Biochemist: A helix tyrosine, flanked by acidic and hydrophobic residues, marks this site on a Streptomyces DUF5133 domain-containing protein. The binder is an antibody Fv.

Target: MLLPDANTVDRLLRHYRTQERSVLARPCDLSVRRRFEDTAYTLCVLMGERTAHEAVRAAERYVAQGPPAPTEALGGLAGS

Starting design: VH: QVQLVQSGAEVKKPGASVKVSCKAFGYTFTDYLIHWVRQAPGQGLEWVGWIWPEFGYTNYAQKFQGRVTMTRDTSISTAYMELSRLRSDDTAVYYCARMDLDGRRLDIWGQGTMVTVSS VL: DIQMTQSPSSVSASVGDRVTIACRASESIKSRLNWYQQRPGKAPQLLIYAASTLQSGVPSRFSGSGSGTDFTLTINSLQPEDFATYYCQQAYDYLLTFGGGTKLEIK

The predicted pose of the binder on its target:
């Protein structure tokens, strides 16, 4: 299994943040909201997290610190 | 033409393993998730898991954790599902299907692979 | 895991009838529900995604509605080729779950 490239994670995270701003600017535009939700879903899949909140935090750590130590088990990063 | 073509039917004894292949045609294999879904005779659809072919990252349904392994070979655009320690209730048709992450839909399905587990 | 419940489990109908199939999620999935058709001996085929969007090539007699937890697939003016089993599937979580299926039989 290959770990995601940090630049790929960073680009997706920046895209997510841009879309979040677009939703705030156009809160009644369904197409804008759907694109935001799909980016959040992709981030969840990429980071292995079940919620957007957790996926964003994982992506931020990943970009700042690099991939976590190789542990496949439970969701804990540091002690797994 | 976009399609997924699966390996042929398998007959196995209890305790054995089976490995089903799913070859992609007509699209960029690494751009889509590959899901595996099974269907026991006369029963509904049961999700087994997915693989992200670009990274090899996988997620399995809890029921299959520890018995299923999903892999891929990006050089031949092929995904694999291996199920070990087979038992009779693993008898099913196993489908692969691709998922468009933007649309979150299984839009292309393989033809299915019948796996029969019998003494 | 998000549980999906379909009803009815089977329905008998005639060509030309209007048929409605229900799907309920155990928690809100917003509008992230897909519908699949499976004809006997064939792989499933996508009909509807995002609750109400028809997949390319799907006849307009199929429609989907709902959000949150309650969803409906409607077939207006049933055709002979529509006798199949129908499955809903939530796409809110990347750990997928399917409904139990609804078998549509010719009366």
């Amino acid at each position: 299994m290959l770990l995601p490239d940090a630049n790929t994670v960073d680009r997706l995270l920046r895209h997510y943040r841009t879309q979040e701003r677009s939703v705030l600017a156009r809160p009644c535009d369904l197409s804008v909201r759907r694109r935001f939700e799909d980016t959040a879903y992709t981030l969840c899949v990429l980071m292995g997290e079940r919620t957007a909140h957790e996926a964003v935090r994982a992506a931020e750590r990943y970009v700042a610190q690099g991939p976590p130590a190789p542990t496949e088990a439970l969701g804990g990063l540091a002690g797994s | 033409q976009v399609q997924l073509v699966q390996s042929g039917a398998e007959v196995k004894k209890p305790g054995a393993s089976v490995k089903v292949s799913c070859k992609a045609f007509g699209y960029t294999f690494t751009d889509y998730l590959i899901h595996w879904v099974r269907q026991a005779p006369g029963q509904g659809l049961e999700w087994v898991g997915w693989i992200w072919p670009e990274f090899g990252y996988t997620n399995y349904a809890q029921k299959f954790q520890g018995r299923v392994t999903m892999t891929r070979d990006t050089s031949i655009s092929t995904a694999y599902m291996e199920l070990s320690r087979l038992r009779s209730d693993d008898t099913a048709v196993y489908y692969c299907a691709r998922m468009d992450l933007d649309g979150r839909r299984l839009d292309i399905w393989g033809q299915g692979t019948m796996v029969t587990v019998s003494s | 895991d998000i549980q999906m419940t379909q009803s009815p489990s089977s329905v008998s109908a005639s060509v030309g009838d209007r048929v409605t199939i229900a799907c309920r999620a155990s928690e809100s999935i917003k509008s992230r529900l897909n519908w699949y058709q499976q004809r006997p001996g064939k792989a499933p085929q996508l009909l509807i995604y995002a609750a109400s969007t028809l997949q390319s090539g799907v006849p307009s007699r199929f429609s989907g509605s709902g959000s949150g937890t309650d969803f409906t697939l409607t077939i207006n003016s049933l055709q002979p080729e529509d006798f199949a089993t129908y499955y809903c599937q939530q796409a809110y979580d990347y750990l997928l779950t399917f409904g139990g299926g609804t078998k549509l039989e010719i009366k």

Structural biologist: Every structure and effect here is computed, with no binding measurements involved. Numbering runs sequentially along each chain. H: and L: mark the antibody's heavy and light chains, and unprefixed residues are the target's.

Biochemist: H:Phe55 touches Pro4 and Leu46 and shares a backbone hydrogen bond with Leu2. L:Tyr94 lies against Tyr41, Cys44, Val45, Glu49 and Arg50, hydrogen-bonding to Glu49's backbone. Tighter or looser binding after H:F55V with L:Y94F?

Structural biologist: Looser, by prediction, with no reliable pose. Losing the heavy-chain ring or the light-chain hydroxyl could be responsible; this step cannot separate them.

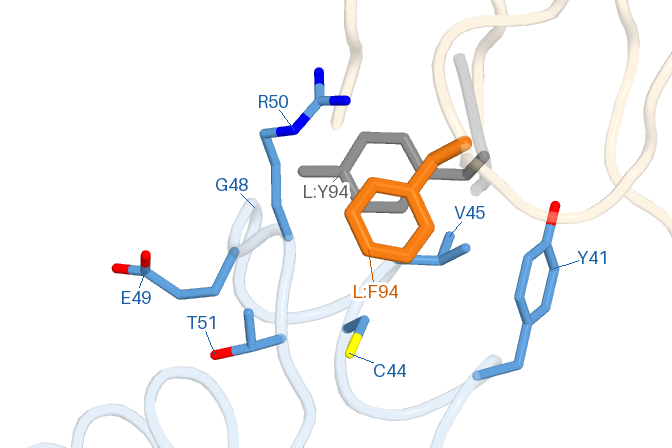
L:Y94F, with the old side chain gray, the new one orange, and target residues including Tyr41, Val45 and Glu49 blue. Here and below, any dashes link polar atoms that lie close in one sampled model; a bond that most other predictions lack is treated as absent in the text.

Biochemist: H:Tyr57 rests against Met1. What happens if we go with H:Y57W?

Structural biologist: Predicted binding weakens. The larger ring may fit poorly, though the modelled complex is too uncertain to tell.

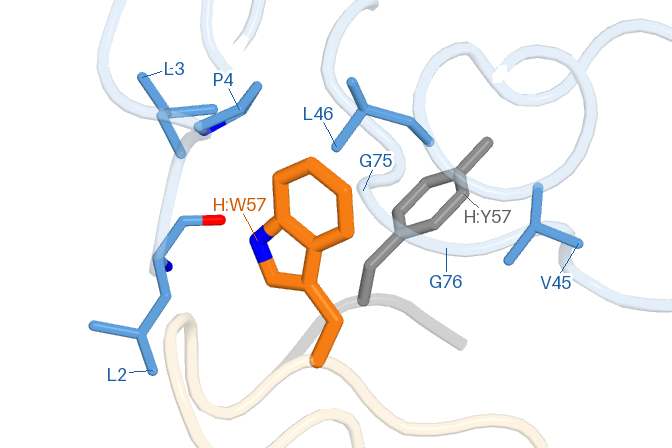
H:Y57W near Leu2, Pro4 and Leu46.

Biochemist: L:Arg32, in CDR-L1, forms salt bridges with Glu37 and Asp38. Does L:R32K weaken or strengthen binding?

Structural biologist: It strengthens predicted binding and becomes the running best. Lysine gives up Asp38 but both bridges to Glu37 and nestles against it, perhaps fitting that glutamate better.

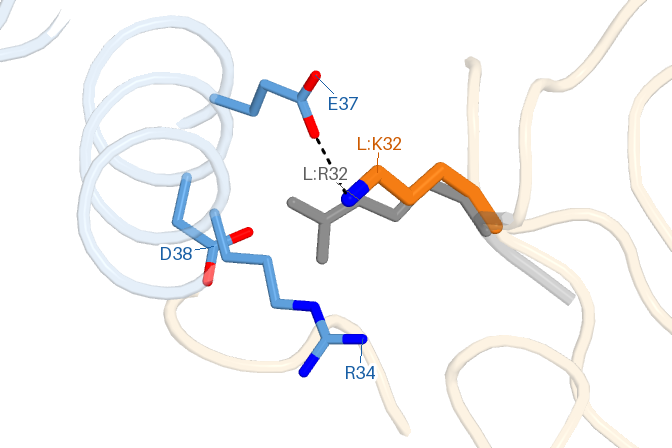
L:R32K beside Arg34, Glu37 and Asp38.

Biochemist: H:Arg104, in CDR-H3, pairs with Asp38, hydrogen-bonds to Glu37's backbone and leans on Tyr41. L:Leu95 touches Arg50. Evaluate H:R104W with L:L95F: better, worse or equivalent?

Structural biologist: A far worse binder, as computed, without a dependable pose. Lost charge or added bulk at either position might explain it.

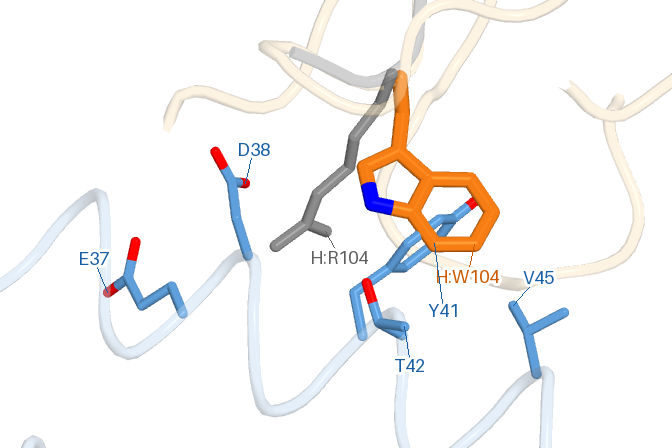
H:R104W laid onto the earlier design's pose, near Glu37, Asp38 and Tyr41.

Biochemist: H:Thr58 only grazes Gly76, as H:Met99 does Tyr41. If I order H:T58N with H:M99V, should I expect better or worse binding?

Structural biologist: Expect much worse. No convincing complex emerges, and such faint contacts don't explain why.

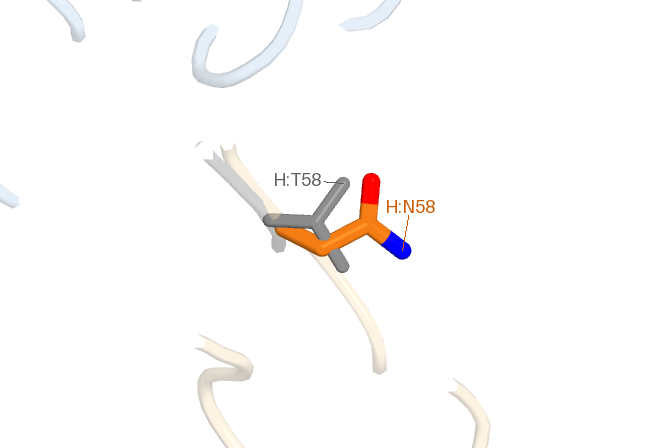
H:T58N laid onto the earlier design's pose, with no target residue close enough to draw.

Biochemist: Back to H:Arg104, which holds Glu37, Asp38 and Tyr41. How does H:R104P rank against the running best?

Structural biologist: The running best is predicted to bind far more strongly. The variant's placement is uncertain, but proline cannot supply arginine's salt bridge or hydrogen bond, which may matter in this version of the loop.

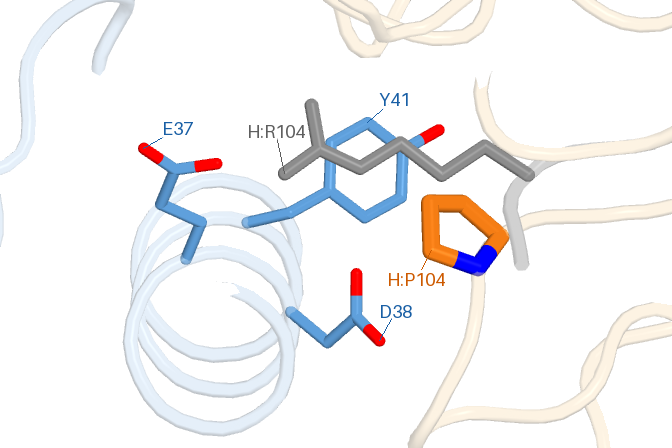
H:R104P beside Glu37, Asp38 and Tyr41.

Biochemist: In the running best, H:Tyr57 contacts Met1, Leu2 and Pro4. Tighter or looser after H:Y57K?

Structural biologist: Tighter in the model, so the mutation is kept. Lysine lies against Leu46; a slim, flexible chain may suit this CDR-H2 position better than a ring.

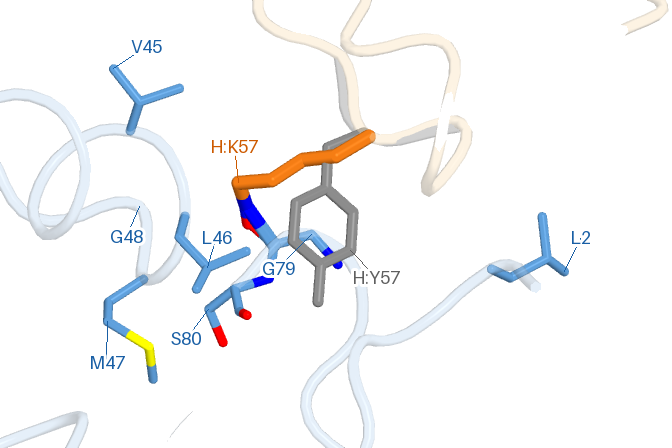
H:Y57K near Leu2, Val45 and Leu46.

Biochemist: L:Tyr94, in CDR-L3, now spans Tyr41, Cys44, Val45 and Gly48 through Arg50, hydrogen-bonding to Gly48's backbone. What happens with L:Y94R?

Structural biologist: Computed binding gets much weaker, leaving no trustworthy pose. Arginine probably suits neither the hydrophobic patch nor the like-charged Arg50.

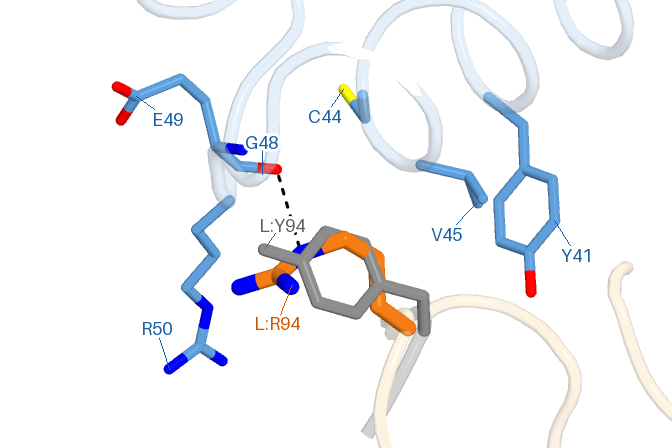
L:Y94R among Tyr41, Val45 and Arg50.

Biochemist: Does replacing that same tyrosine through L:Y94M weaken or strengthen binding?

Structural biologist: It weakens it, by prediction. Methionine reaches only Cys44 and Val45, while H:Met99 loses Tyr41 and L:Leu95 loses Arg50. Hydrophobicity alone seems insufficient here.

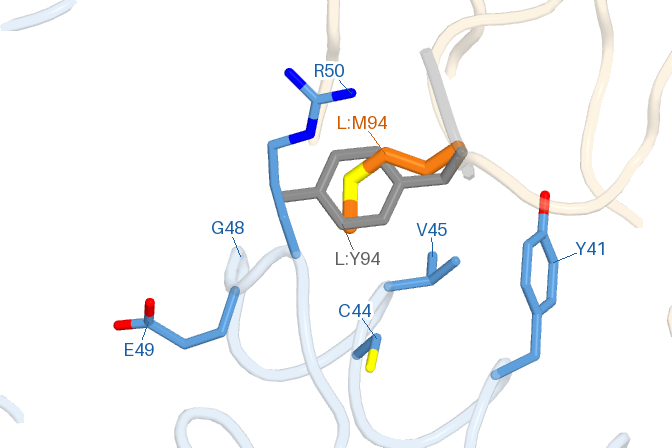
L:Y94M among Tyr41, Cys44 and Val45.

Biochemist: And L:Y94H, another ring for that patch: better, worse or equivalent?

Structural biologist: A worse predicted binder. Histidine keeps Tyr41, Cys44 and Val45 and hydrogen-bonds to Glu49's backbone, but stops packing against the target's loop. Elsewhere, L:Asp1 gains a salt bridge to Arg50, and H:Gly103 loses its backbone hydrogen bond to Asp38. The smaller ring likely covers too little.

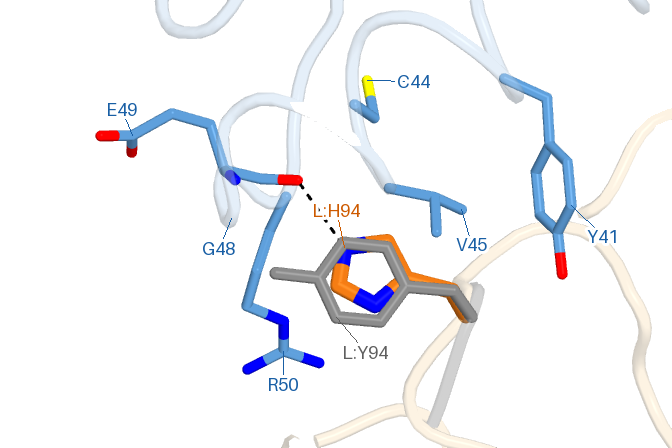
L:Y94H among Tyr41, Val45 and Glu49.

Biochemist: Suppose I order H:R104H, replacing the arginine that engages Glu37, Asp38 and Tyr41. Better or worse?

Structural biologist: Worse; predicted binding drops sharply, with no clear arrangement. Shorter and mostly neutral, histidine presumably cannot sustain the Asp38 salt bridge.

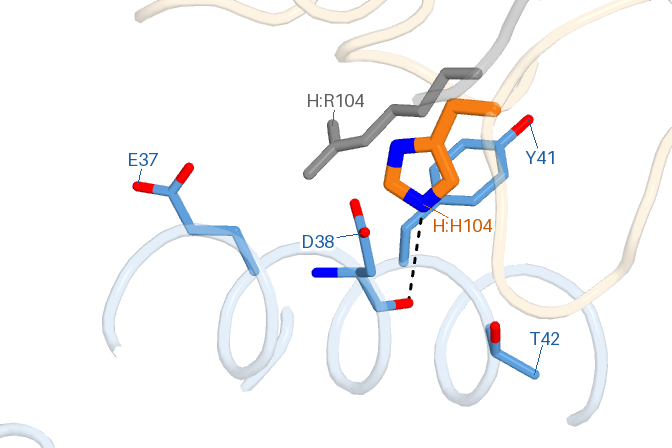
H:R104H beside Glu37, Asp38 and Tyr41.

Biochemist: H:Trp52 covers Val45 and Leu46, and H:Lys57 also meets Leu46. Rank H:W52F with H:K57F against the running best.

Structural biologist: The running best is far stronger in the predictions, which cannot place the variant reliably. Shrinking one ring or reintroducing the other could be to blame.

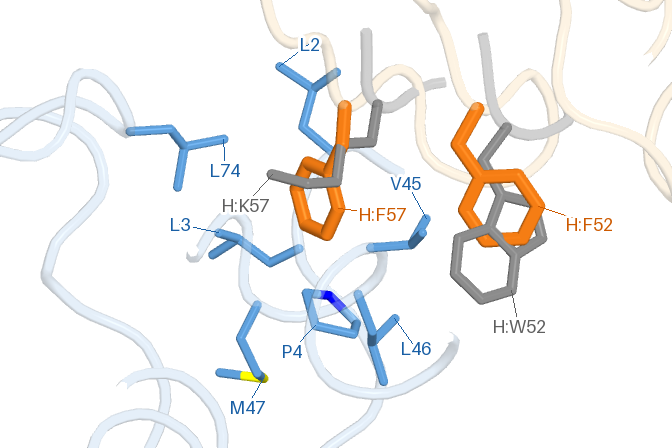
H:K57F and H:W52F near Leu2, Val45 and Leu46.

Biochemist: L:Asp93 makes a salt bridge with Arg50. Tighter or looser after L:D93L?

Structural biologist: Looser, as modelled. Leucine merely brushes Tyr41, and L:Tyr94 and L:Leu95 both lose Arg50. The aspartate may hold that arginine where its neighbours can reach it.

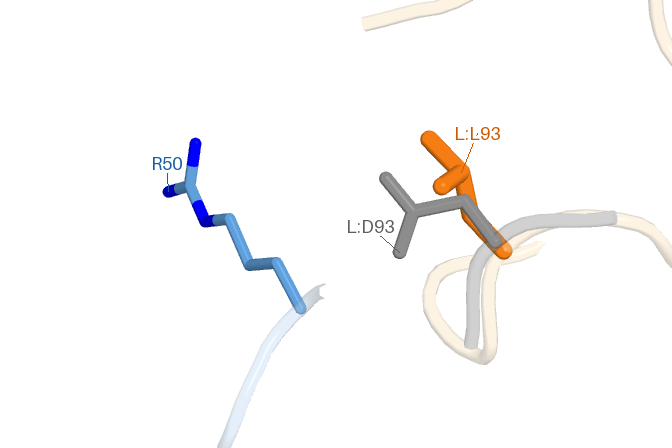
L:D93L beside Arg50.

Biochemist: H:Asp102 sits near the like-charged Asp38, while H:Arg104 still holds Glu37, Asp38 and Tyr41. What happens with H:D102K plus H:R104P?

Structural biologist: Predicted binding improves greatly, and both mutations join the running best. H:Lys102 just skims Asp38, and H:Pro104 rests on Tyr41. Proline without the lysine does badly, so removing the repulsion may make arginine's charge dispensable. But H:D102K is never tried alone, and the earlier proline variant also lacks H:Y57K, so the credit goes to the pair.

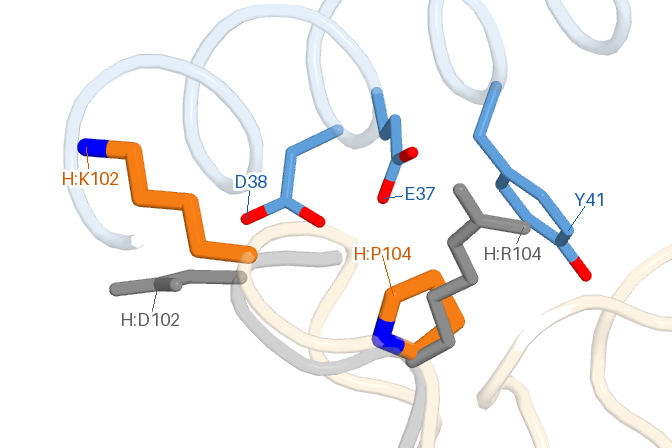
H:R104P and H:D102K beside Glu37, Asp38 and Tyr41.

Biochemist: Framework residue L:Tyr49 hardly reaches Arg34, and L:Asp93 still pairs with Arg50. Does L:Y49H with L:D93K weaken or strengthen binding?

Structural biologist: It weakens computed binding severely, and the pose is unresolved. Lysine facing Arg50 plausibly repels it, though the framework mutation may contribute.

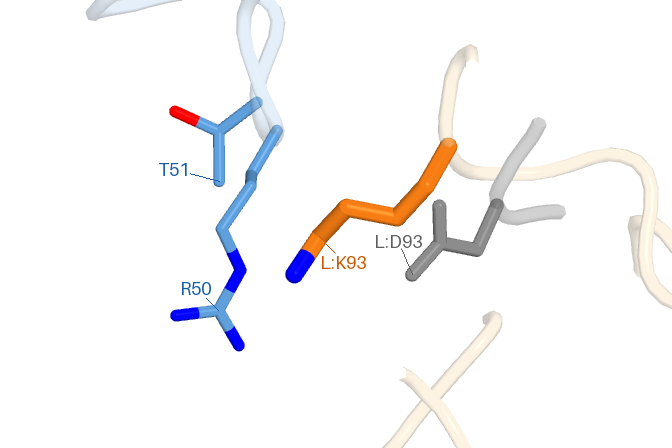
L:D93K near Arg50 and Thr51.

Biochemist: Which design ranks highest overall?

Structural biologist: The one carrying L:R32K, H:Y57K, H:D102K and H:R104P. It has a confidently modelled interface and is predicted to bind far better than the start.

Its sequence: VH: QVQLVQSGAEVKKPGASVKVSCKAFGYTFTDYLIHWVRQAPGQGLEWVGWIWPEFGKTNYAQKFQGRVTMTRDTSISTAYMELSRLRSDDTAVYYCARMDLKGPRLDIWGQGTMVTVSS VL: DIQMTQSPSSVSASVGDRVTIACRASESIKSKLNWYQQRPGKAPQLLIYAASTLQSGVPSRFSGSGSGTDFTLTINSLQPEDFATYYCQQAYDYLLTFGGGTKLEIK

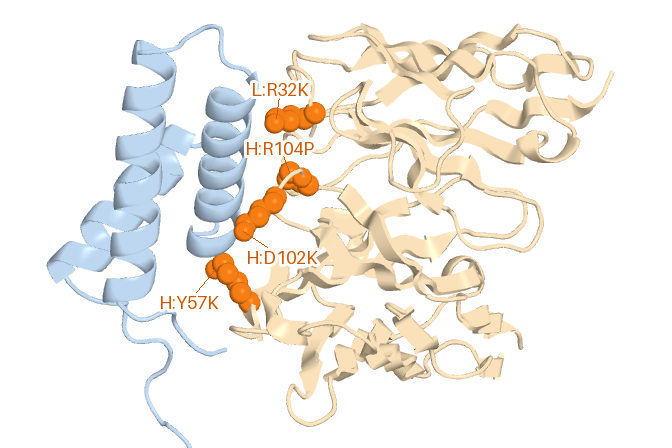
The whole final complex, with the target pale blue, the binder pale orange and side chains that differ from the start as orange spheres.

Biochemist: So what does this target want from a binder?

Structural biologist: The predictions favor a hydrophobic centre with matched charges on either side. H:Leu33, H:Trp50 and H:Trp52 cover Val45, while H:Met99, H:Leu101 and H:Pro104 surround Tyr41. H:Phe55 and the flexible H:Lys57 contact both Leu46 and the target's N-terminus. L:Tyr94 stretches from helix to loop, and its large, hydrogen-bonding ring outranks every replacement tried.

For charge, they favor L:Lys30 and L:Lys32 facing Glu37, and L:Asp93 facing Arg50. They argue against losing that aspartate, enlarging the ring at H:57, or removing H:Arg104 while H:Asp102 remains beside Asp38. In that loop, they prefer H:Lys102 and H:Pro104 together.